# Binding a strand edge and its loops on a DUF6881 protein

This site on the DUF6881 domain-containing protein of Aliiroseovarius crassostreae posed a mixed chemical problem. Much of it was loop, with backbone groups and polar side chains that needed hydrogen bonds once water was displaced, while prolines, valines and aromatic rings lay close by. A binder had to accommodate both kinds of surface.

The target sequence: MYYLKITYKQDFDSMSRVQYCEIGDGLYAMRCIEELRNGQFGCASQEHPTGTNGVVLPQGVFPEKDALWSLEGEFTAEEISRDEFYDVWVRVAVNS

The starting minibinder, 64 residues long: QLFKKFGIDASVVYEALEKVVEKLGEEPMRLTLFFEDDDGKRYFVTALYKPDGTFEILMLVQIR

Predicted complex (target, then binder):
């Protein structure tokens, strides 16, 4: 299991600014949080894959955590800690 | 133009996105998808599924 923070470089209103993912051992997303360009947040999970604020749990098989898959000019992807993910999750999923 | 940059047929991308909508429902939504083509090439796509039933591709890249 690993945790991922994706930052999108494109500044479209319909595109999220940041996406946080909890990725299980099968390389599928378990939970996610998105920060939208308007500053609002939404979240989704395996139990609620069509979540809040139009946020949908990412689909398909993620890269392994040691794969370099950031793409200059499009997005950056960085591994984050469980604690960093959980702090955001509690703020968005529990306190909203 | 994005499809030509990576040498992928547009129909392959839309078919993959349509399968997600079929699985999750027909509500307008913002989609994030990883998928693999028949050649084993992997792609990372974000798209908007619009109320008119069409997709707007926000980002499409080939990854490892």
């Amino acid at each position: 299991m690993y945790y991922l923070k994706i930052t999108y470089k494109q500044d479209f209103d319909s595109m999220s600014r940041v996406q946080y993912c909890e990725i299980g051992d099968g390389l599928y997303a378990m939970r996610c949080i998105e920060e939208l360009r308007n500053g609002q947040f939404g979240c989704a999970s395996q139990e609620h894959p069509t979540g809040t604020n139009g946020v949908v749990l990412p689909q398909g098989v993620f890269p392994e955590k040691d794969a370099l898959w950031s793409l200059e000019g499009e997005f950056t992807a960085e591994e984050i800690s469980r604690d960093e993910f959980y702090d955001v999750w509690v703020r968005v999923a529990v306190n909203s | 133009q994005l499809f030509k940059k990576f040498g992928i047929d547009a129909s392959v991308v839309y078919e993959a996105l349509e399968k997600v909508v079929e699985k999750l429902g027909e509500e307008p939504m913002r989609l994030t998808l990883f998928f693999e083509d028949d050649d084993g090439k992997r792609y990372f796509v974000t798209a908007l599924y619009k109320p008119d039933g069409t997709f707007e591709i926000l980002m499409l890249v080939q990854i490892r």

The binder presented three strands and its second helix, with its first strand paired to the backbone of target Gln59. All structures and binding effects described here were computed and would need confirming by experiment.

## 1. Positions 27, 33 and 46

Mutating glutamate 27 to lysine, leucine 33 to isoleucine and threonine 46 to valine seemed to leave predicted affinity higher. In a binder loop, Lys27 found a hydrogen bond to target Thr50. On the second strand, Val46 replaced a hydroxyl with a methyl and touched target Met15 as well as Tyr8, whereas binder Ile33 only grazed target Gln59. No mutation could be credited alone, and all three were carried forward.

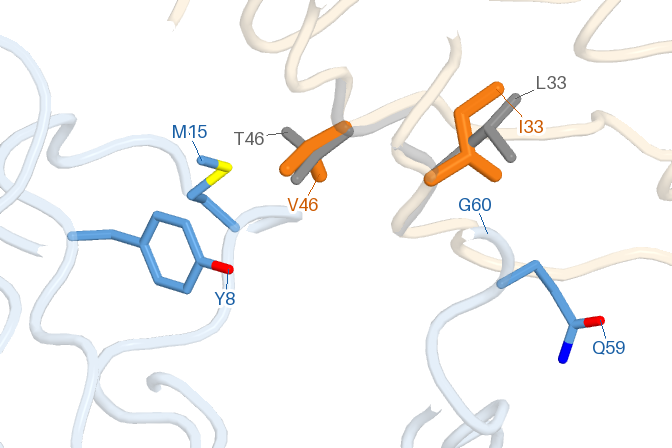
Threonine 46 to valine and leucine 33 to isoleucine, with old side chains gray, new ones orange, and target Tyr8, Met15 and Gln59 blue. In every panel, a dashed line is a polar contact in that particular model; only those that persist from model to model count as bonds in the text.

## 2. Position 48

For the leucine 48 to isoleucine variant, computed affinity stayed about level with the best design so far. Moving the branch nearer the backbone loosened this second-strand residue's contact with target Ser14, apparently at little cost. Leucine was retained.

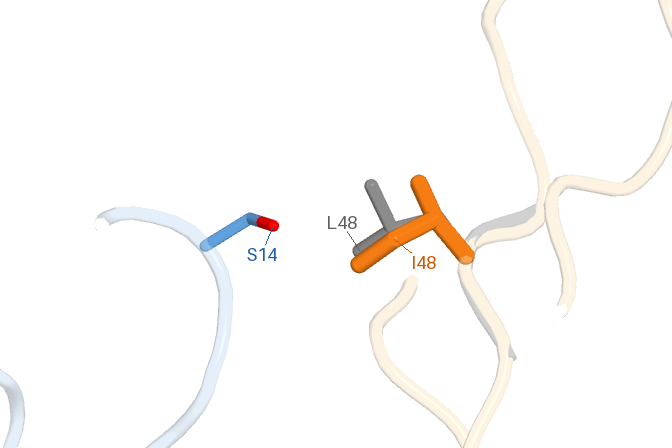
Leucine 48 to isoleucine, beside target Ser14.

## 3. Positions 27, 33 and 34

Mutating lysine 27 to tyrosine, isoleucine 33 to leucine and phenylalanine 34 to methionine compromised predicted affinity. Tyr27 let go of target Thr50, and Met34, on the first strand, kept its backbone pairing but no longer reached target Pro63. Either loss might have outweighed Leu33's renewed packing against target Gln59. The set was dropped.

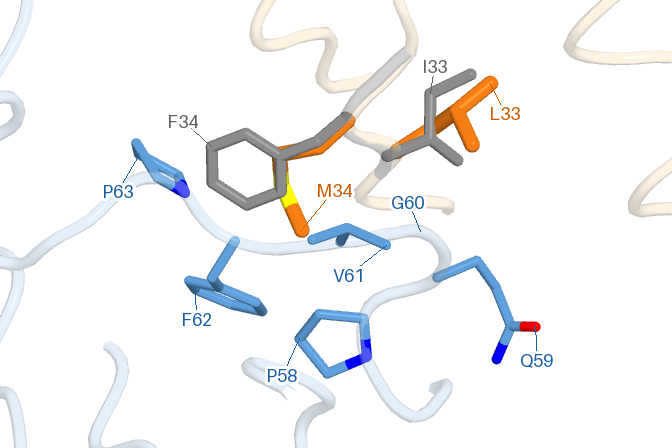
Phenylalanine 34 to methionine and isoleucine 33 to leucine, along target Pro58 through Pro63.

## 4. Positions 24, 34 and 58

Leucine 24 to aspartate, phenylalanine 34 to tyrosine and leucine 58 to phenylalanine added up to a neutral change in the prediction, and were not kept. On the helix, Asp24 abandoned target Pro49 and Gln59. Tyr34, still aromatic, held target Pro63, while Phe58 on the third strand added target Phe12. Gains and losses may have cancelled.

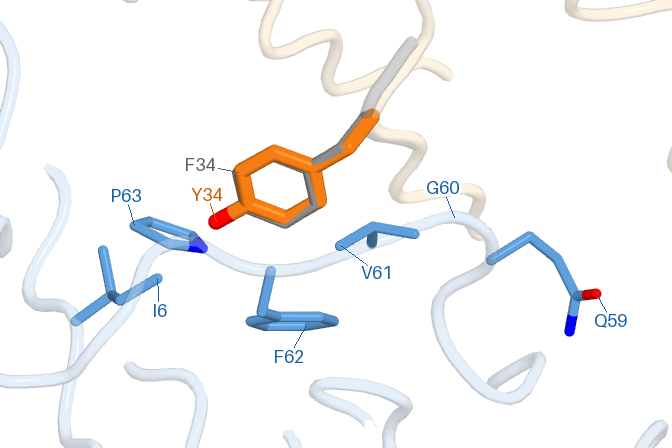
Phenylalanine 34 to tyrosine, with target Ile6 and Gln59 through Pro63.

## 5. Positions 20, 24 and 44

The mutant combining valine 20 to glutamine, leucine 24 to isoleucine and phenylalanine 44 to tyrosine was classed as strongly reducing predicted affinity, and was discarded. Second-strand Tyr44 gained hydrogen bonds to target Tyr8 and Gln19, though these may not have repaid stripping water from its hydroxyl. Gln20 still met target Gln59, but Ile24 lost target Pro49, and binder Lys23 and Lys27 lost their hydrogen bonds to the target.

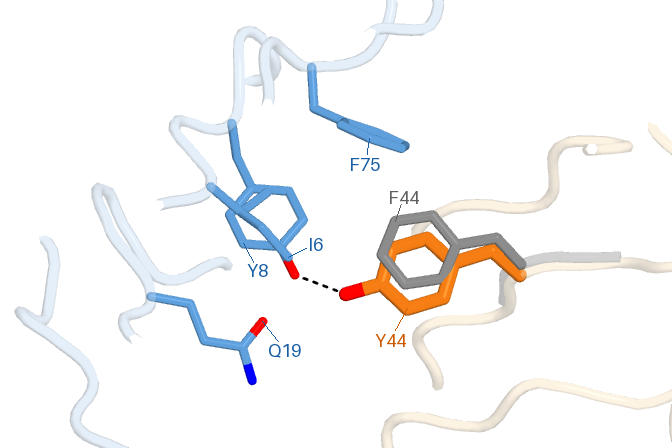
Phenylalanine 44 to tyrosine, among target Tyr8, Gln19 and Phe75.

## 6. Positions 29, 32 and 42

With methionine 29 to proline, threonine 32 to serine and arginine 42 to lysine, the binder was expected to lose much of its affinity. Pro29 left target Val56, Ser32 lacked threonine's methyl and lost target Pro58, and Lys42 gave up arginine's already faint contacts. Proline, which has no backbone NH, may also have disturbed the first strand. None went forward.

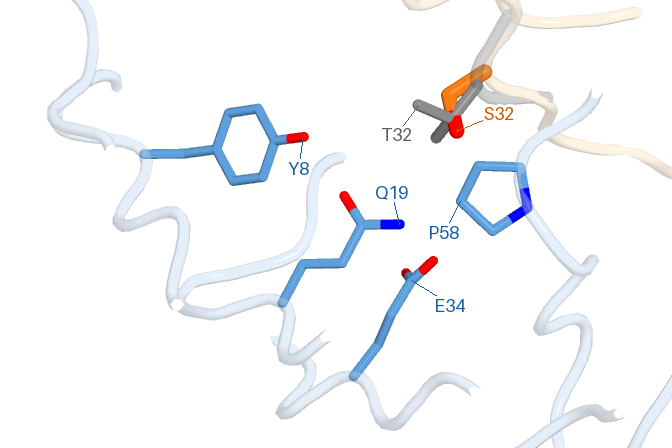
Threonine 32 to serine, near target Gln19 and Pro58.

## 7. Position 34

Phenylalanine 34 to arginine appeared to leave computed affinity far lower, so phenylalanine stayed. The backbone bond to target Gln59 survived, as did packing against Val61 and Phe62, but the Pro63 contact disappeared. This step isolated the side chain, and suggested that a flexible, charged group was a poor substitute for a ring on this largely nonpolar stretch.

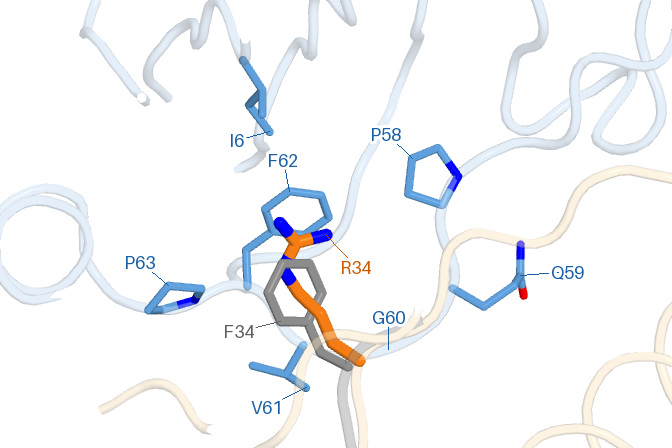
Phenylalanine 34 to arginine, against target Pro58 through Pro63.

## 8. Position 29

For the methionine 29 to leucine variant, predicted affinity fell. Methionine had rested on target Val56, whereas leucine merely brushed Gly54, and nearby binder Lys27 lost target Thr50. The longer, unbranched chain probably fitted this loop better, and it was retained.

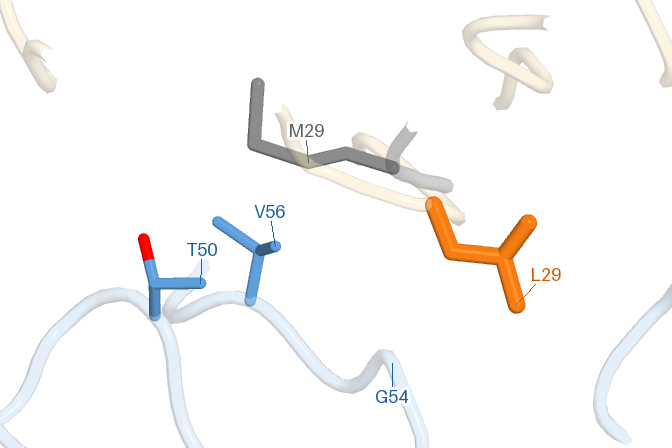
Methionine 29 to leucine, near target Thr50, Gly54 and Val56.

## 9. Position 48

The leucine 48 to phenylalanine mutation boosted modelled affinity and was carried forward. The ring lay against target Ser14, just as leucine had. Elsewhere, binder Leu24 and Glu26 replaced Lys27 at target Thr50, and binder Arg30 reached target Leu36. A broader side chain may have covered the surface better, but the contacts gave no clear explanation.

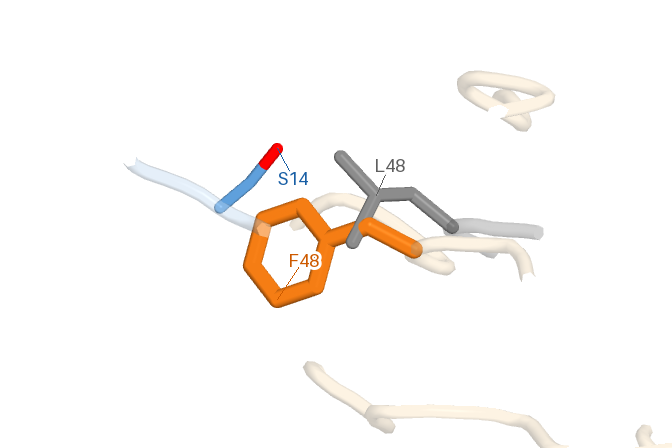
Leucine 48 to phenylalanine, beside target Ser14.

## 10. Positions 30, 31 and 34

Arginine 30 to leucine, leucine 31 to valine and phenylalanine 34 to leucine amounted to a large predicted setback. Arg30 had hydrogen-bonded to the target backbone at Ser14, Asn53 and Gly54, whereas leucine only skimmed that region. Val31 lost target Val56, and Leu34's packing shrank to target Phe62. Contacts thinned all along the first strand, and the set was rejected.

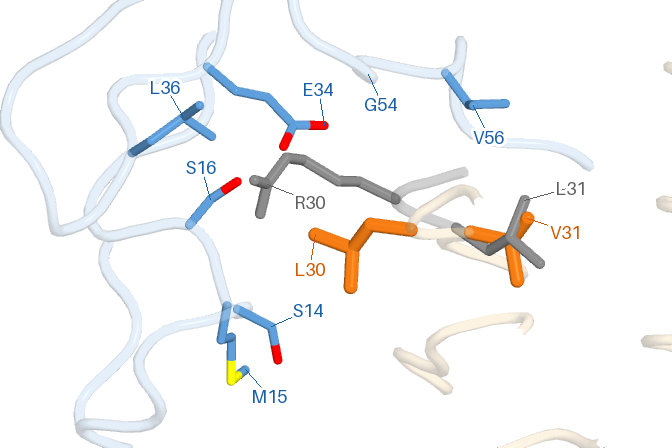
Arginine 30 to leucine and leucine 31 to valine, near target Ser14, Gly54 and Val56.

## 11. Position 30

The arginine 30 to lysine mutant was computed to be affinity-reducing. Lysine formed a salt bridge with target Glu34 and a hydrogen bond to Ser16, but surrendered arginine's bonds to the target backbone and its packing against Leu36, Gly54 and Val55. Since charge was conserved, the flat guanidinium and its spread of donors probably mattered. Arginine stayed.

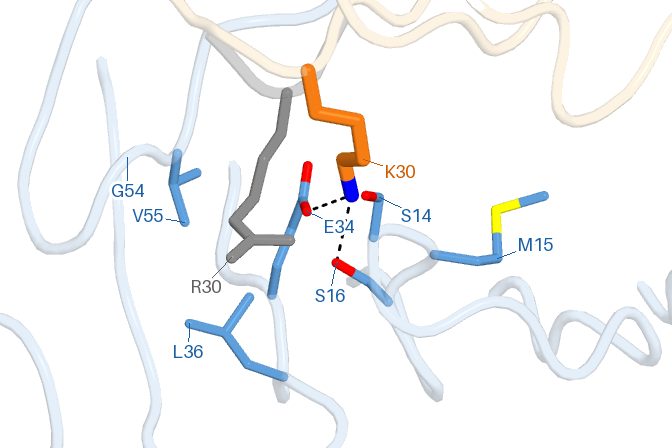
Arginine 30 to lysine, among target Ser16, Glu34, Leu36 and Gly54.

## 12. Positions 24, 33 and 44

The variant with leucine 24 to tyrosine, isoleucine 33 to leucine and phenylalanine 44 to methionine was predicted to gain affinity, and became the best design so far. Tyr24 kept target Pro49 and Thr50, extended to Val56 and hydrogen-bonded to Gln59, a plausible use of a polar ring on a mixed surface. Leu33 still touched target Gln59, while Met44 held target Tyr8 and Phe75 but lost Trp69. Tyrosine's contribution was not isolated.

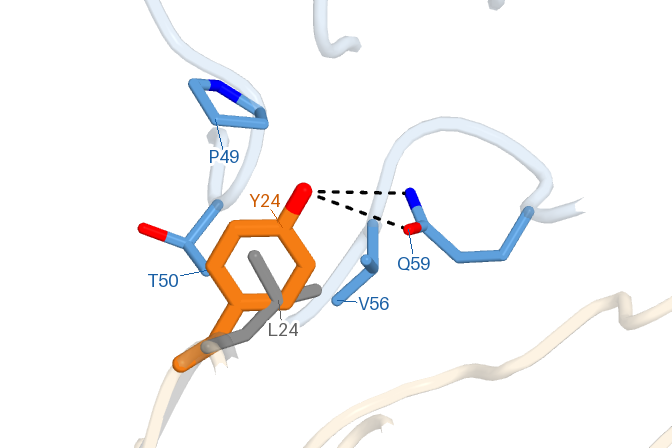
Leucine 24 to tyrosine, with target Pro49, Thr50, Val56 and Gln59.

## 13. Positions 24, 29 and 42

Tyrosine 24 to serine, methionine 29 to leucine and arginine 42 to tryptophan seemed to leave predicted affinity lower. Little Ser24 reached only target Thr50. Leu29 did touch target Gly54 and Val56, although that mutation alone had been unfavorable in step 8. Second-strand Trp42 exchanged a hydrogen bond to the backbone of target Val61 for packing along Val61 to Pro63. None was kept.

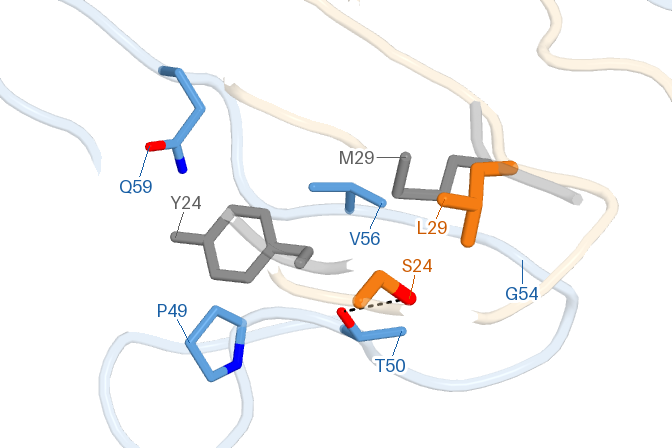
Tyrosine 24 to serine and methionine 29 to leucine, near target Thr50, Val56 and Gln59.

## 14. Positions 31, 34 and 58

For leucine 31 to proline, phenylalanine 34 to arginine and leucine 58 to serine, computed affinity fell steeply, and the variant was dropped. It could not be placed reliably on the target, so its contacts were unknown. The leucines had covered target Val56, Phe12 and Met15, and arginine at binder position 34 had already fared badly alone.

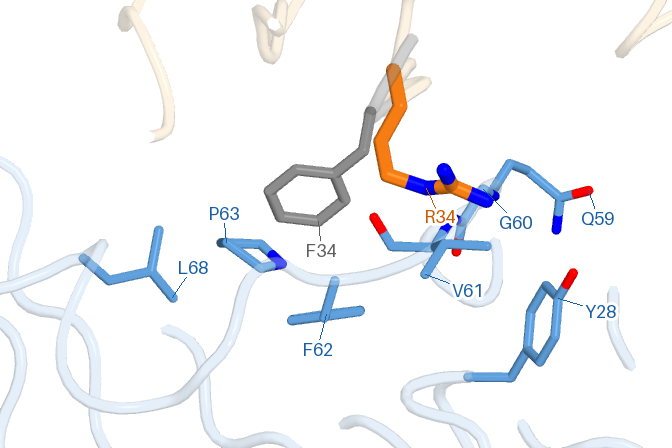
Phenylalanine 34 to arginine, laid onto the earlier design's pose beside target Gln59 through Pro63.

## 15. Positions 30, 34 and 44

Mutating arginine 30 to isoleucine, phenylalanine 34 to valine and methionine 44 to isoleucine severely compromised predicted affinity. Again no trustworthy binding geometry emerged. Short, branched side chains presumably could not replace arginine's hydrogen bonds or the ring's reach, and the set was discarded.

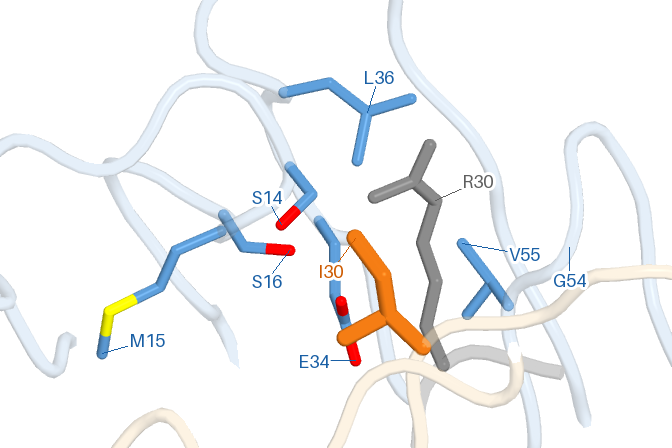
Arginine 30 to isoleucine, with target Ser14, Leu36, Gly54 and Val55.

## 16. Positions 33, 34 and 59

Leucine 33 to methionine, phenylalanine 34 to alanine and methionine 59 to leucine came out as a major computed setback and were not adopted. Met33 still met target Gln59, and third-strand Leu59 traded target Gln10 for Glu74. Ala34 kept its backbone bond but lost all packing along target Gly60 to Pro63, making it the likeliest cause.

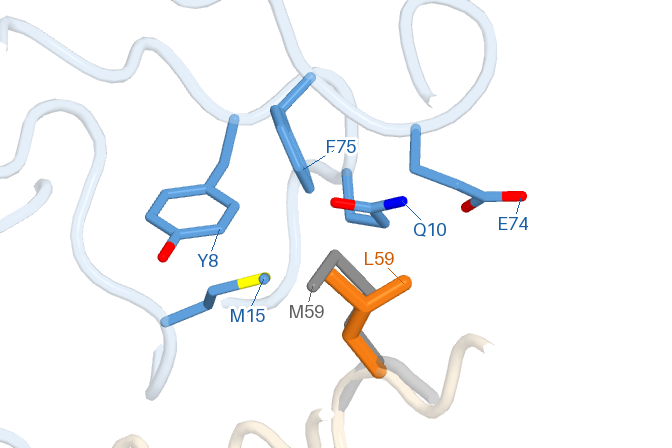
Methionine 59 to leucine, among target Tyr8, Gln10, Met15, Glu74 and Phe75.

## What this target wants from a binder

The best design overall came from step 12 and was predicted to bind far better than the start. It carried Tyr24, Lys27, Met44, Val46 and Phe48, with position 33 back at leucine.

Its sequence: QLFKKFGIDASVVYEALEKVVEKYGEKPMRLTLFFEDDDGKRYMVVAFYKPDGTFEILMLVQIR

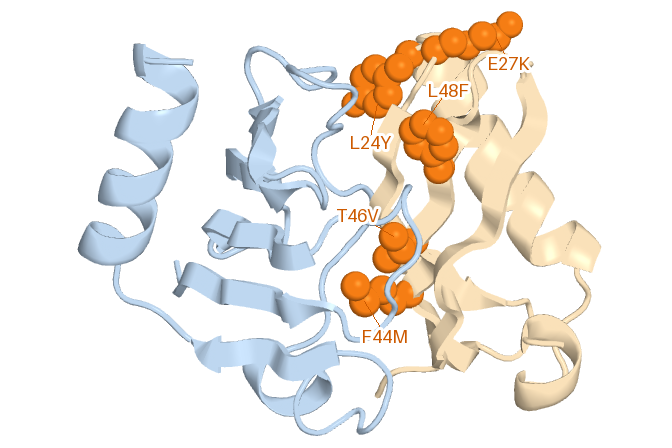
The final complex, with the target pale blue, the binder pale orange and side chains differing from the start as orange spheres.

The predictions favored a first strand paired to the target backbone, with arginine at binder position 30 donating hydrogen bonds to the target's loops and an aromatic ring at 34 reaching target Pro63. Phenylalanine served there, and tyrosine appeared tolerated. Methionine was preferred at binder position 29, against target Val56, and phenylalanine at 48, against target Ser14.

The favored design also laid nonpolar side chains at 44, 46, 58 and 59 over target Tyr8, Phe12, Met15 and Phe75, and spanned target Pro49 and Gln59 with tyrosine at 24. These choices were only tested in combinations.

The predictions argued against lysine at binder position 30, leucine at 29 and nonaromatic residues at 34, and less directly against proline in the first strand. A new salt bridge or hydrogen bond did not ensure better predicted binding when existing contacts were lost along the way.